# Reading a charged helical surface, one replacement at a time

The surface this antibody covers is mostly helix, and it is crowded with charge. Glutamates and arginines sit close together, with a few threonines, a phenylalanine and a leucine among them, and two asparagines in nearby loops. It belongs to a DUF2489 domain-containing protein from Mucilaginibacter. The binder is an antibody Fv, a heavy and a light variable domain. Nothing here was measured in a laboratory: the structures and the effects on binding are all computational predictions.

Target sequence: MGKLAGKQFNLNYMTLNQHAEFKRNNLIKKLVSNSRAIISNQIALPLGVKKMNMIISWIAHIEPIGNINLTVFKEYMSETGNLPLGSERLHYNPEFLKLQDEQLDRITIRFKAEVIDKCFEIIKNYADPISG

Starting binder: VH: DVQLQESGPSLVKPSQTLSLTCSVTGDDFSNFGVSWIRKFPGNRLEYMGYVSSSGKTYYNPSLKSRISITRDTSKNQYYLDLNSVTTEDTATYYCANRSFSYWGQGTLVTVSA VL: DIVLTQSPATLSVTPGNSVSLSCRASQSVENDVHWYQQKSHESPRLLIKYANNLQSGIPSRFRGRGRGTRFRLSINSVETEDFGMYFCQQTFTQLFTFGGGTKLEIK

Predicted complex (target, then binder):
Amino acid sequence: MGKLAGKQFNLNYMTLNQHAEFKRNNLIKKLVSNSRAIISNQIALPLGVKKMNMIISWIAHIEPIGNINLTVFKEYMSETGNLPLGSERLHYNPEFLKLQDEQLDRITIRFKAEVIDKCFEIIKNYADPISG
Amino acid sequence: DVQLQESGPSLVKPSQTLSLTCSVTGDDFSNFGVSWIRKFPGNRLEYMGYVSSSGKTYYNPSLKSRISITRDTSKNQYYLDLNSVTTEDTATYYCANRSFSYWGQGTLVTVSA
Amino acid sequence: DIVLTQSPATLSVTPGNSVSLSCRASQSVENDVHWYQQKSHESPRLLIKYANNLQSGIPSRFRGRGRGTRFRLSINSVETEDFGMYFCQQTFTQLFTFGGGTKLEIK
């Protein structure tokens, strides 16, 4: 029985849902911030898309984004998933790394316009309104 | 899992337009890019083109202005139109996702008078 | 157009033996070559991407090698389920092209 002295609180309006919603909203803010970073070249597109997929996965663990098709980020990662993007690059022969970077560049050229367009769509749908 | 399936007429007359539909179902089945590929008698495969998840298209130059690839995101359907067909367009037609990890089962289209 | 020439056209093998299938490009395609298997009455199945990246769910007896104009698909200890057509594909240029195929059949 969830009743208190003469009043009843609706358990469907739960504080646990408020915590999950708060966490999800913070992750959406990160999604928007990363989208802006990709558009403005503050992060290289391969690393930016890797970060997009991580944030999307974190959001989906709580409740997936259902109103925007985010598949381009997965499509890009499926083409680049075996290429070194971060500190693991230090473990590769420089000549081999150059070949991997050239492959990465060829893939990036094919996807860049679509990734950028999707980043704008994310910002349009989820960025906070600007206070005037 | 994602499933793709081609549908459309199995027989088309020369000079007509070949129209096929790719229907996509499954757990993560919205708005990804789709390619069309055809297999001629004798096992020769030809890439025809694609429509991307953002609606951008690419077409094989050999098909020039005869080909159109479009989509209806509300129905999770993708369309191939090939105008002015000849008997040389007889083939099995496939749709696939952009990474080619999912393919439809294919549909044989015969172009004959 | 980049032409991919596959050889041999037909390869007969007894299960348990190993085989190597060849794909040659008319110009360098770096490592942008992918391999597919197509069994009778089935759609193509992606085996290997970018010359040597074995795809999820594909048995480890499949191995790809190559760069530039010469590529090979090896199958170590062929199993009865491996018989069928094998195609290479290049994606180096925007116009993707396929090889003519190699039929792997039981000896």
């Amino acid at each position: 029985m969830g009743k208190l002295a003469g009043k009843q609180f609706n358990l469907n309006y739960m504080t646990l849902n408020q915590h999950a919603e708060f966490k999800r909203n913070n992750l959406i803010k990160k999604l928007v911030s990363n989208s802006r970073a990709i558009i403005s070249n503050q992060i290289a597109l391969p690393l930016g898309v890797k970060k997009m997929n991580m944030i999307i996965s974190w959001i989906a663990h709580i409740e997936p984004i259902g109103n925007i098709n985010l598949t381009v980020f997965k499509e890009y990662m499926s083409e680049t998933g075996n290429l070194p993007l971060g500190s693991e690059r230090l473990h590769y022969n420089p000549e081999f790394l150059k070949l991997q970077d050239e492959q990465l560049d060829r893939i990036t050229i094919r996807f860049k316009a679509e990734v950028i367009d999707k980043c704008f769509e994310i910002i349009k749908n989820y960025a906070d309104p600007i206070s005037g | 899992d994602v499933q793709l399936q081609e549908s459309g007429p199995s027989l088309v007359k020369p000079s007509q337009t070949l129209s096929l539909t790719c229907s996509v179902t499954g757990d993560d089945f919205s708005n990804f890019g789709v390619s069309w590929i055809r297999k001629f008698p004798g096992n020769r495969l030809e890439y025809m083109g694609y429509v991307s998840s953002s609606g951008k298209t690419y077409y094989n130059p050999s098909l020039k202005s005869r080909i159109s690839i479009t989509r209806d995101t509300s129905k999770n359907q993708y369309y191939l139109d090939l105008n002015s067909v000849t008997t040389e367009d007889t083939a099995t037609y496939y749709c696939a996702n952009r990474s080619f990890s999912y393919w439809g089962q294919g549909t044989l289209v015969t172009v004959s008078a | 157009d980049i032409v991919l020439t596959q050889s041999p056209a037909t390869l007969s093998v007894t299960p348990g033996n190993s085989v190597s299938l060849s794909c040659r490009a008319s110009q360098s395609v770096e490592n942008d070559v992918h391999w597919y298997q197509q069994k009778s009455h089935e759609s193509p199945r992606l085996l290997i991407k970018y010359a040597n990246n074995l795809q999820s769910g594909i048995p480890s007896r499949f191995r790809g090698r190559g760069r530039g104009t010469r590529f090979r698909l090896s199958i170590n200890s062929v199993e009865t389920e491996d018989f069928g057509m094998y195609f290479c594909q290049q994606t180096f240029t925007q116009l993707f092209t396929f090889g003519g195929g190699t039929k792997l059949e039981i000896k």

Residues are numbered sequentially along each chain as shown, not by an antibody scheme.

In the starting model, the heavy chain meets one part of the site. N31 and G33 make backbone hydrogen bonds to target N69 and E75, S52 hydrogen-bonds to E114, and R98 pairs with E114 while packing on F111. The light chain covers the rest. Its D32 forms a salt bridge with target R106, K49 pairs with E79, and Y50 reaches E79, Q103, I107 and R110. One awkward spot is light E30, which packs on R106 but lies near E102, a like charge.

Each round below tests one or two replacements on the current lead, the best design so far.

## Round 1: heavy D28E

Could heavy D28E boost the binder's affinity for the target? D28 sits in the first heavy-chain loop, CDR-H1, where it only just reaches target K74. The replacement keeps the negative charge and lengthens the side chain.

No, it likely reduces binding, and the starting design remains the current lead. Yet E28 gains a modelled salt bridge with K74, so the contacts don't explain the result. A new salt bridge does not guarantee a better prediction.

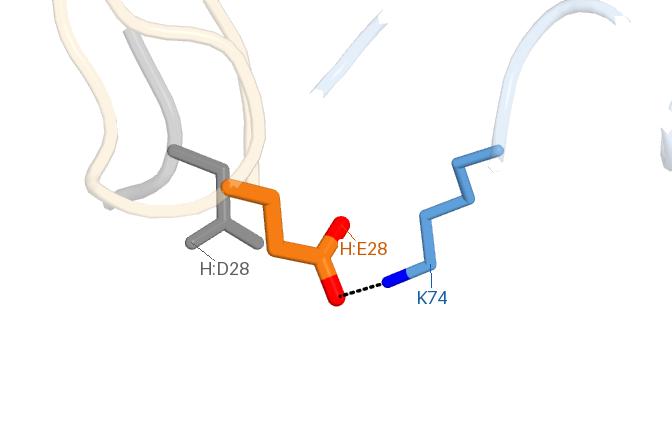
Heavy D28E beside target K74, with the old side chain in gray, the new one in orange and the target in blue. In every panel, a dashed line is a polar contact in that particular model; the discussion ignores those that don't recur across predictions.

## Round 2: heavy F32I

Is heavy F32I an upgrade? F32 is also in CDR-H1, at the edge of contact with target T71 and E75. Isoleucine is still greasy, but smaller and without the aromatic ring.

Yes, a predicted upgrade, and F32I is carried forward. I32 now packs on T71. Nearby, heavy S30 gains a backbone hydrogen bond to T71, S53 packs on T71, and K56 packs on E114. A compact aliphatic side chain may simply suit small T71 better than a bulky ring does.

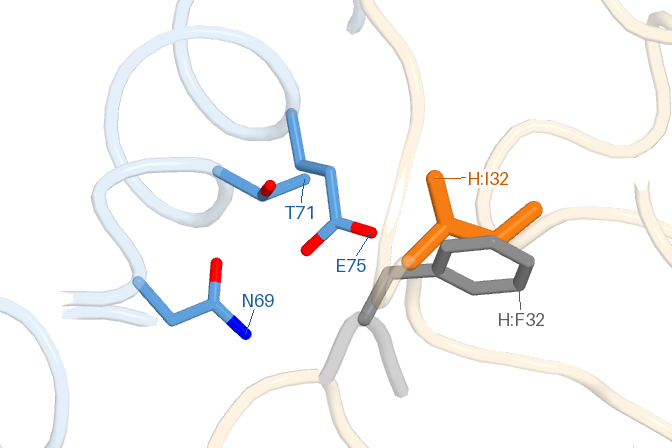
Heavy F32I near target N69, T71 and E75.

## Round 3: heavy S53D with light N31D

Consider heavy S53D together with light N31D. Do they raise, lower or preserve binding to the target? Heavy S53, in CDR-H2, makes a backbone hydrogen bond to target N69, packs on T71 and hydrogen-bonds to E75. Light N31, in CDR-L1, hydrogen-bonds to Q103 and R106.

They lower it, by a large predicted margin, and the current lead stands. The model no longer settles on a trustworthy placement, so there are no new contacts to interpret. One plausible problem is that D53 brings negative charge towards E75, but the two replacements were not tested apart.

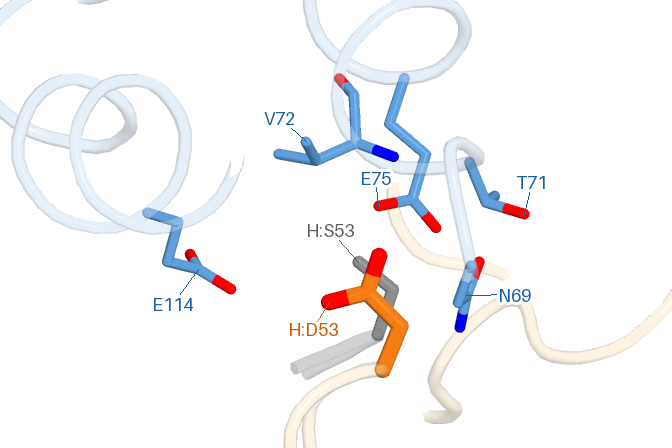
Heavy S53D, laid onto the earlier design's pose, near target N69, T71, V72, E75 and E114.

## Round 4: heavy R98E with light D32S

Predict the direction in which heavy R98E plus light D32S shifts affinity for the target. Heavy R98, in CDR-H3, now forms salt bridges with both E75 and E114 and packs on E75 and F111. Light D32, in CDR-L1, forms a salt bridge with target R106.

Downward; affinity likely drops, and steeply. The current lead is unchanged, and the variant has no reliable modelled pose. E98 would set a negative charge against two target glutamates, while S32 gives up the charge that faces R106. Either could contribute, and the pair cannot say how much.

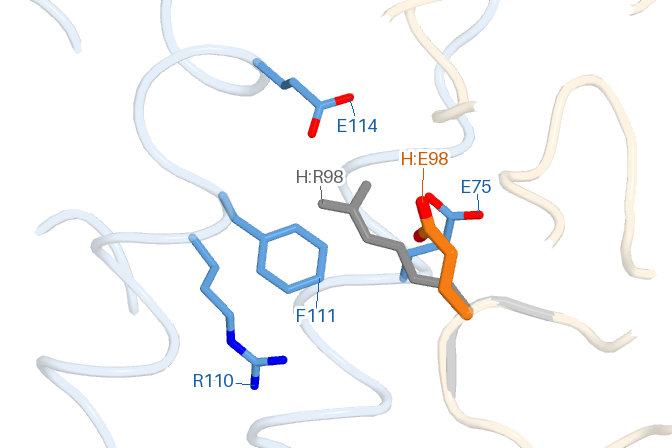
Heavy R98E, laid onto the earlier design's pose, near target E75, R110, F111 and E114.

## Round 5: heavy R98H with light T91A

Does heavy R98H, paired with light T91A, improve binding to the target? R98 has the same contacts as before: salt bridges to E75 and E114, and packing on E75 and F111. Light T91, in CDR-L3, has only a marginal contact with target R110.

No, the pair is predicted to make binding much worse, and the current lead holds. Once more the binder's placement cannot be modelled with confidence. Histidine is shorter than arginine and usually mostly uncharged near neutral pH, so weaker pairing with the glutamates is a reasonable inference. T91A may also play a part.

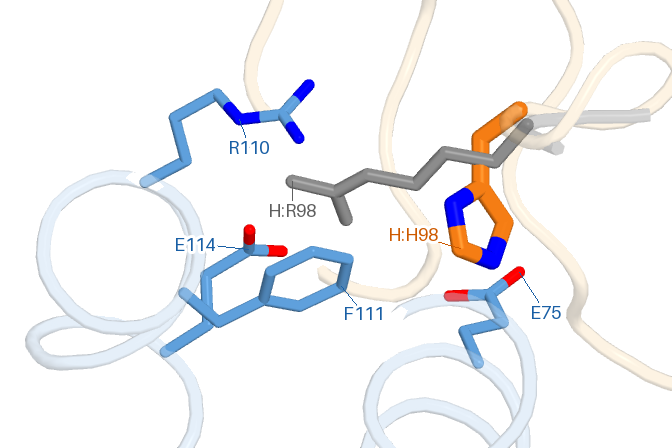
Heavy R98H, laid onto the earlier design's pose, near target E75, R110, F111 and E114.

## Round 6: heavy S54N with light E30Y

Could heavy S54N and light E30Y together strengthen the binder's hold on the target? Heavy S54, in CDR-H2, hydrogen-bonds to and packs on E114. Light E30, in CDR-L1, packs on R106 but lies close to E102, negative against negative.

Yes, they likely boost binding, and both are carried forward. N54 now hydrogen-bonds to the backbone of E114 and still packs on it. Y30 keeps the packing on R106 without the like charge, and light R67 gains a salt bridge with E102. Light Y50 also packs on E79. There are losses too: heavy I32, K56 and R98 give up packing on T71, E114 and E75 respectively. Removing the clash of charge at E102 probably helps, though the replacements were made together.

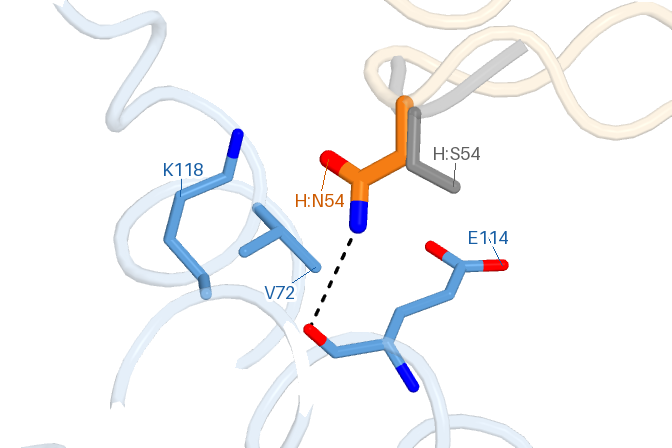
Heavy S54N near target V72, E114 and K118.

## Round 7: heavy F29L with heavy G33S

Are heavy F29L and heavy G33S an upgrade? Both positions are in CDR-H1. F29 packs on target K74, while G33 has no side chain to offer and makes a backbone hydrogen bond to E75.

Yes, a predicted upgrade, and both join the current lead. L29 has no steady contact with the target. S33 keeps the backbone hydrogen bond and adds one from its side chain, also to E75. Heavy R98 packs on E75 again, while light Y50 loses its packing on E79. The small polar side chain at 33 is the likelier source of the gain, but that is an inference from a paired test.

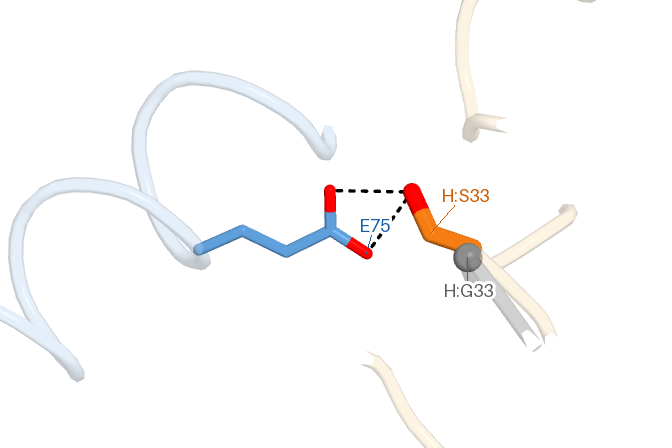
Heavy G33S beside target E75.

## Round 8: heavy S99I with light N53R

Consider heavy S99I with light N53R. Is binding raised, lowered or preserved? Heavy S99, in CDR-H3, lies at the fringe of contact with S78 and E79. Light N53, in CDR-L2, has a similarly slight contact with N82.

The prediction is that they lower it, by a lot, so the current lead stays. Both new side chains do find partners: I99 packs on E75 and E79, while R53 hydrogen-bonds to the backbone of S78 and E79 and packs on N82. But the binder shifts. Heavy N31 loses its bond to N69, and S33 loses both of its bonds to E75. New hydrogen bonds from S33 and S53 to E114, and from N54 to D117, apparently do not compensate.

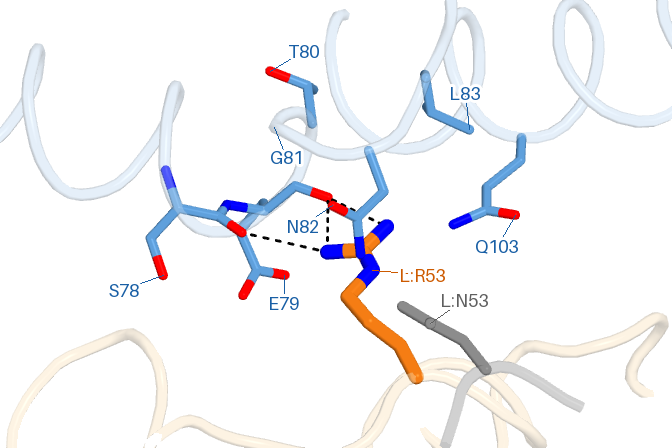
Light N53R near target S78, E79, T80, G81, N82, L83 and Q103.

## Round 9: heavy S33K with heavy K56D

In which direction do heavy S33K and heavy K56D shift affinity for the target? S33 now makes two hydrogen bonds to E75, one through its backbone and one through its side chain. K56, in CDR-H2, is at the margin of contact with E114.

Downward; affinity likely drops sharply, and neither replacement is kept. The model offers no dependable pose. Lysine's positive charge might seem welcome beside E75, so charge at 33 does not explain the fall. Its much greater bulk might, as might D56 placing negative charge near E114.

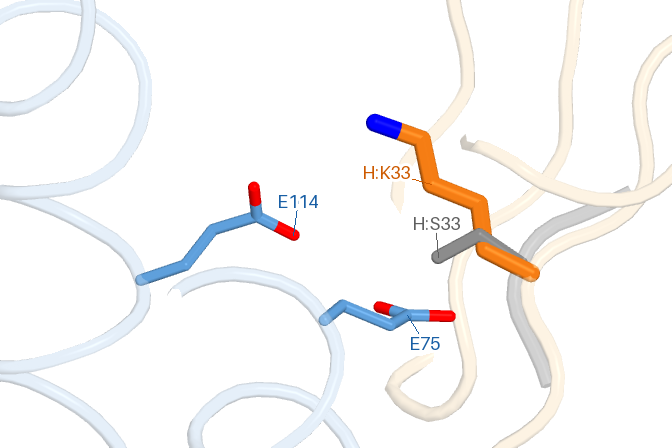
Heavy S33K, laid onto the earlier design's pose, near target E75 and E114.

## Round 10: light N53D

Does light N53D improve binding to the target? N53 still makes only slight contact with N82. Aspartate is nearly the same size but brings a negative charge.

No, it's predicted to be roughly neutral, and the current lead keeps N53. D53 gains a hydrogen bond to N82, with no evident benefit. This spot is probably too peripheral for one polar contact to matter much.

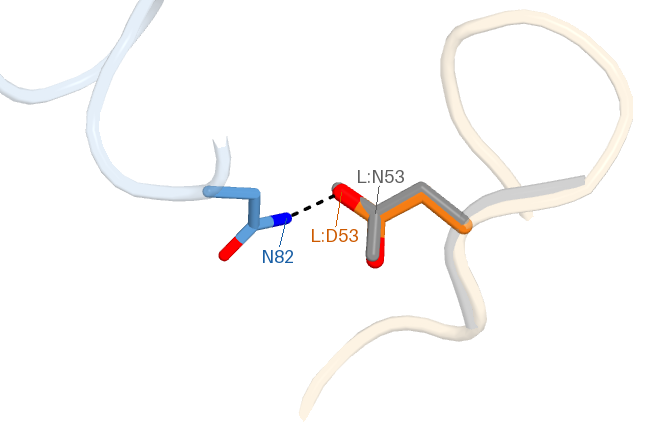
Light N53D beside target N82.

## Round 11: heavy N31D with heavy S53T

Could heavy N31D and heavy S53T tighten binding to the target? N31 makes a backbone hydrogen bond to N69. S53 does the same, packs on T71 and hydrogen-bonds to E75.

No, they likely reduce binding, and by a wide margin; the current lead is untouched. D31 actually gains contacts, with backbone hydrogen bonds to N69 and T71 and a side-chain one to N69. T53, however, keeps only the packing on T71. Heavy S52 now packs on E114, while N54 no longer does. The lost hydrogen bonds at 53 are the likeliest cost, though D31 cannot be cleared.

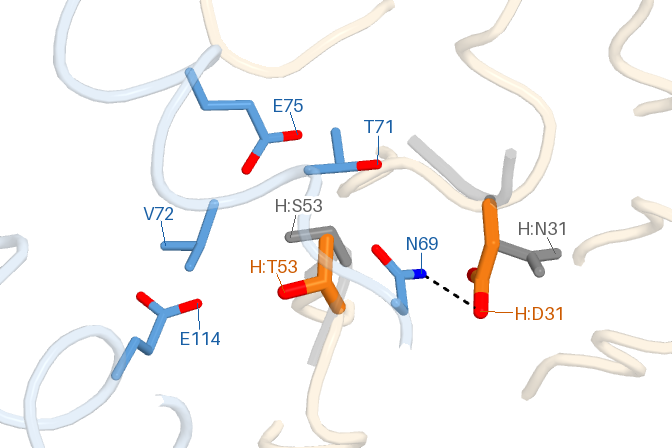
Heavy S53T and N31D near target N69, T71, V72, E75 and E114.

## Round 12: light Y50T

Is light Y50T an upgrade? Y50, in CDR-L2, hydrogen-bonds to E79 and R110 and packs on Q103 and I107. Threonine keeps a hydroxyl group but loses the large ring.

No, a steep predicted downgrade, and Y50 stays in the current lead. T50 retains only packing on Q103. Light R67 also moves out of range of R106, a like charge, but that brings no visible rescue. This replacement was tested alone, so the predicted loss belongs to it: threonine is probably too small to replace tyrosine's reach.

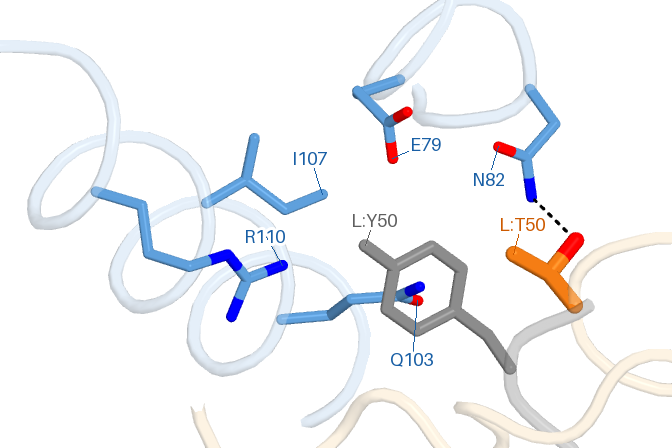
Light Y50T near target E79, N82, Q103, I107 and R110.

## Round 13: heavy S30E with light D32S

Consider heavy S30E with light D32S. What happens to binding? Heavy S30 makes a backbone hydrogen bond to T71. Light D32 now forms salt bridges with two target arginines, R106 and R110.

Binding is predicted to fall far, and the current lead survives. No confident placement emerges. S32 removes the negative charge facing both arginines, a plausible cause, but S30E changes at the same time and its share is unknown.

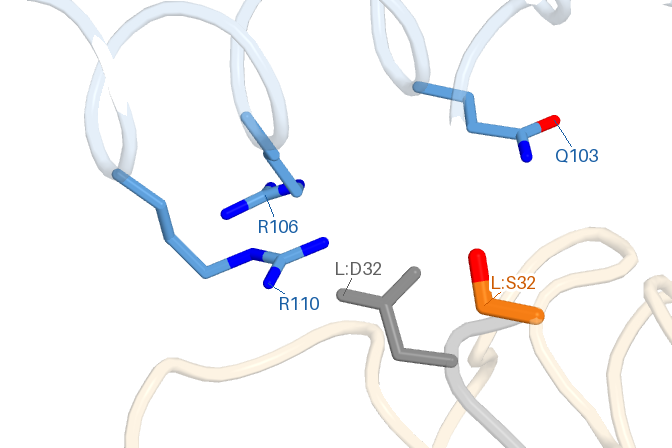
Light D32S near target Q103, R106 and R110.

## Round 14: heavy D28E with heavy I32E

Predict how heavy D28E and heavy I32E together shift affinity for the target. In the current lead, D28 forms a salt bridge with K74, and I32 lies at the edge of contact with T71 and E75.

Downward again, with a large predicted drop, so both original residues stay. E28 now contacts K74 through a backbone hydrogen bond in place of the salt bridge. E32 packs on E75 while bringing a like charge close to it, which is probably unfavorable. D28E was also predicted to hurt when tried alone.

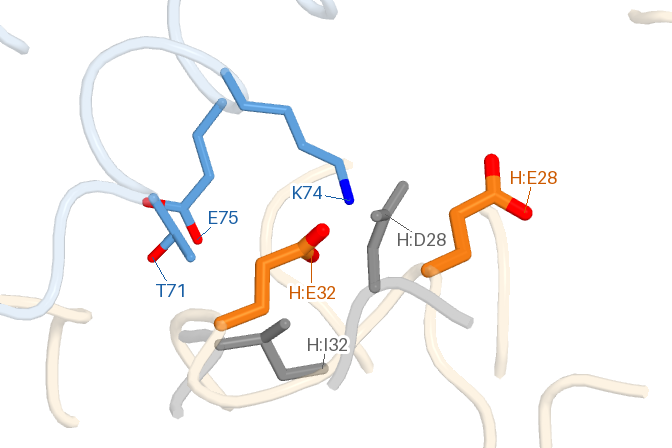
Heavy I32E and D28E near target T71, K74 and E75.

## Round 15: heavy R98N with light D32E

Do heavy R98N and light D32E improve binding to the target? R98 still pairs with E75 and E114 and packs on E75 and F111. D32 still pairs with R106 and R110.

No, they are predicted to make it much worse, and the current lead remains. The binder adopts a different pose. N98 hydrogen-bonds with R110 through both its backbone and its side chain, packs on R110 and F111, and hydrogen-bonds to E114. E32 keeps the salt bridge with R106, and adds a hydrogen bond to and packing on Q103, but loses R110. Asparagine carries no charge, so the salt bridges to the glutamates go, a likely part of the loss.

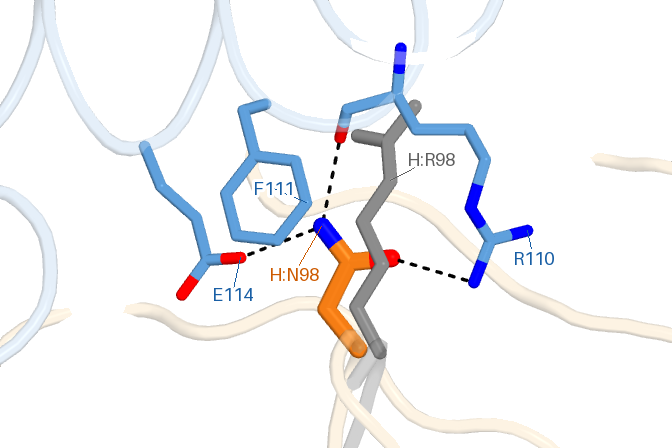
Heavy R98N, with the old binder laid onto the new pose, near target R110, F111 and E114.

## Round 16: heavy R98K

Could heavy R98K boost affinity for the target? R98 has its usual contacts, the salt bridges to E75 and E114 and the packing on E75 and F111. Lysine keeps the positive charge on a different side chain.

No, binding likely stays level, and the current lead keeps R98. K98 still packs on E75 and F111, though the model no longer shows the salt bridges. Heavy S53 gains a hydrogen bond to the backbone of V72, while light Y50 packs on E79 but loses its hydrogen bond to R110. Retaining a positive charge near the glutamates may be what preserves the prediction.

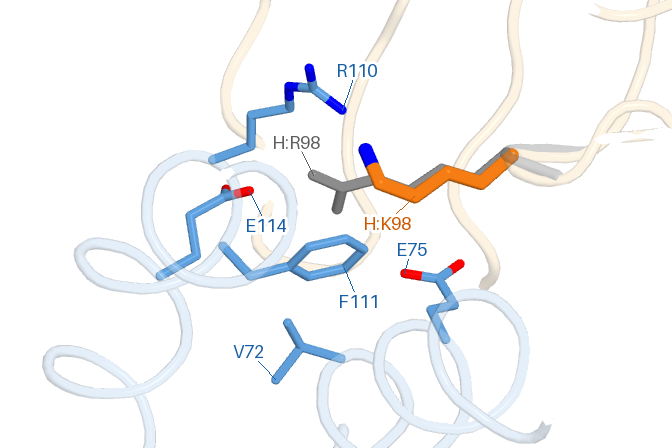
Heavy R98K near target V72, E75, R110, F111 and E114.

## The best design

The overall best is the lead set in round 7. It carries heavy F29L, F32I, G33S and S54N, and light E30Y, and is predicted to bind far better than the starting design.

Final binder: VH: DVQLQESGPSLVKPSQTLSLTCSVTGDDLSNISVSWIRKFPGNRLEYMGYVSSNGKTYYNPSLKSRISITRDTSKNQYYLDLNSVTTEDTATYYCANRSFSYWGQGTLVTVSA VL: DIVLTQSPATLSVTPGNSVSLSCRASQSVYNDVHWYQQKSHESPRLLIKYANNLQSGIPSRFRGRGRGTRFRLSINSVETEDFGMYFCQQTFTQLFTFGGGTKLEIK

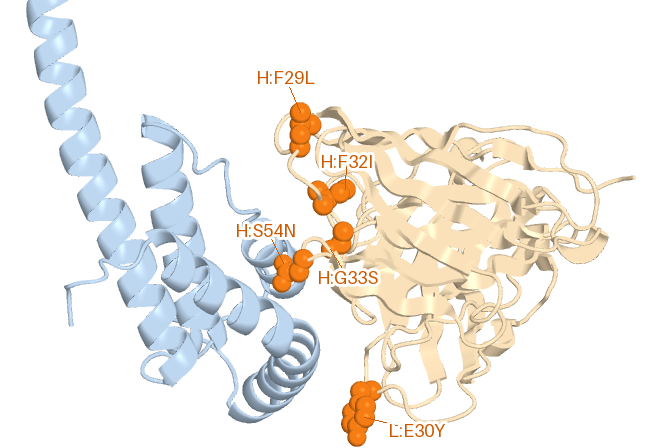
The whole final complex, with the target in pale blue, the binder in pale orange and the side chains that differ from the start as orange spheres.

## What this target wants from a binder

The predictions favor matching the target's charges. At heavy 98, facing E75 and E114, they favor a positive side chain: lysine holds level with arginine, while glutamate, histidine and asparagine all fare far worse, though each of those came with a second replacement. At light 32, facing R106 and R110, aspartate looks best, but its alternatives were never tested alone.

Light Y50 has the clearest support as an anchor: a large aromatic side chain that can also hydrogen-bond. Around E75, small side chains do well. Serine at heavy 33 and 53 is favored over the bulkier or charged options tried, with the caveat that all those tests were paired. At heavy 32, isoleucine beats phenylalanine on its own.

What to avoid, on these predictions, is negative charge near E75, E102 or E114. Be wary, too, of judging a replacement by its new contacts alone. Heavy D28E gained a salt bridge and light N53D a hydrogen bond, yet neither was predicted to help.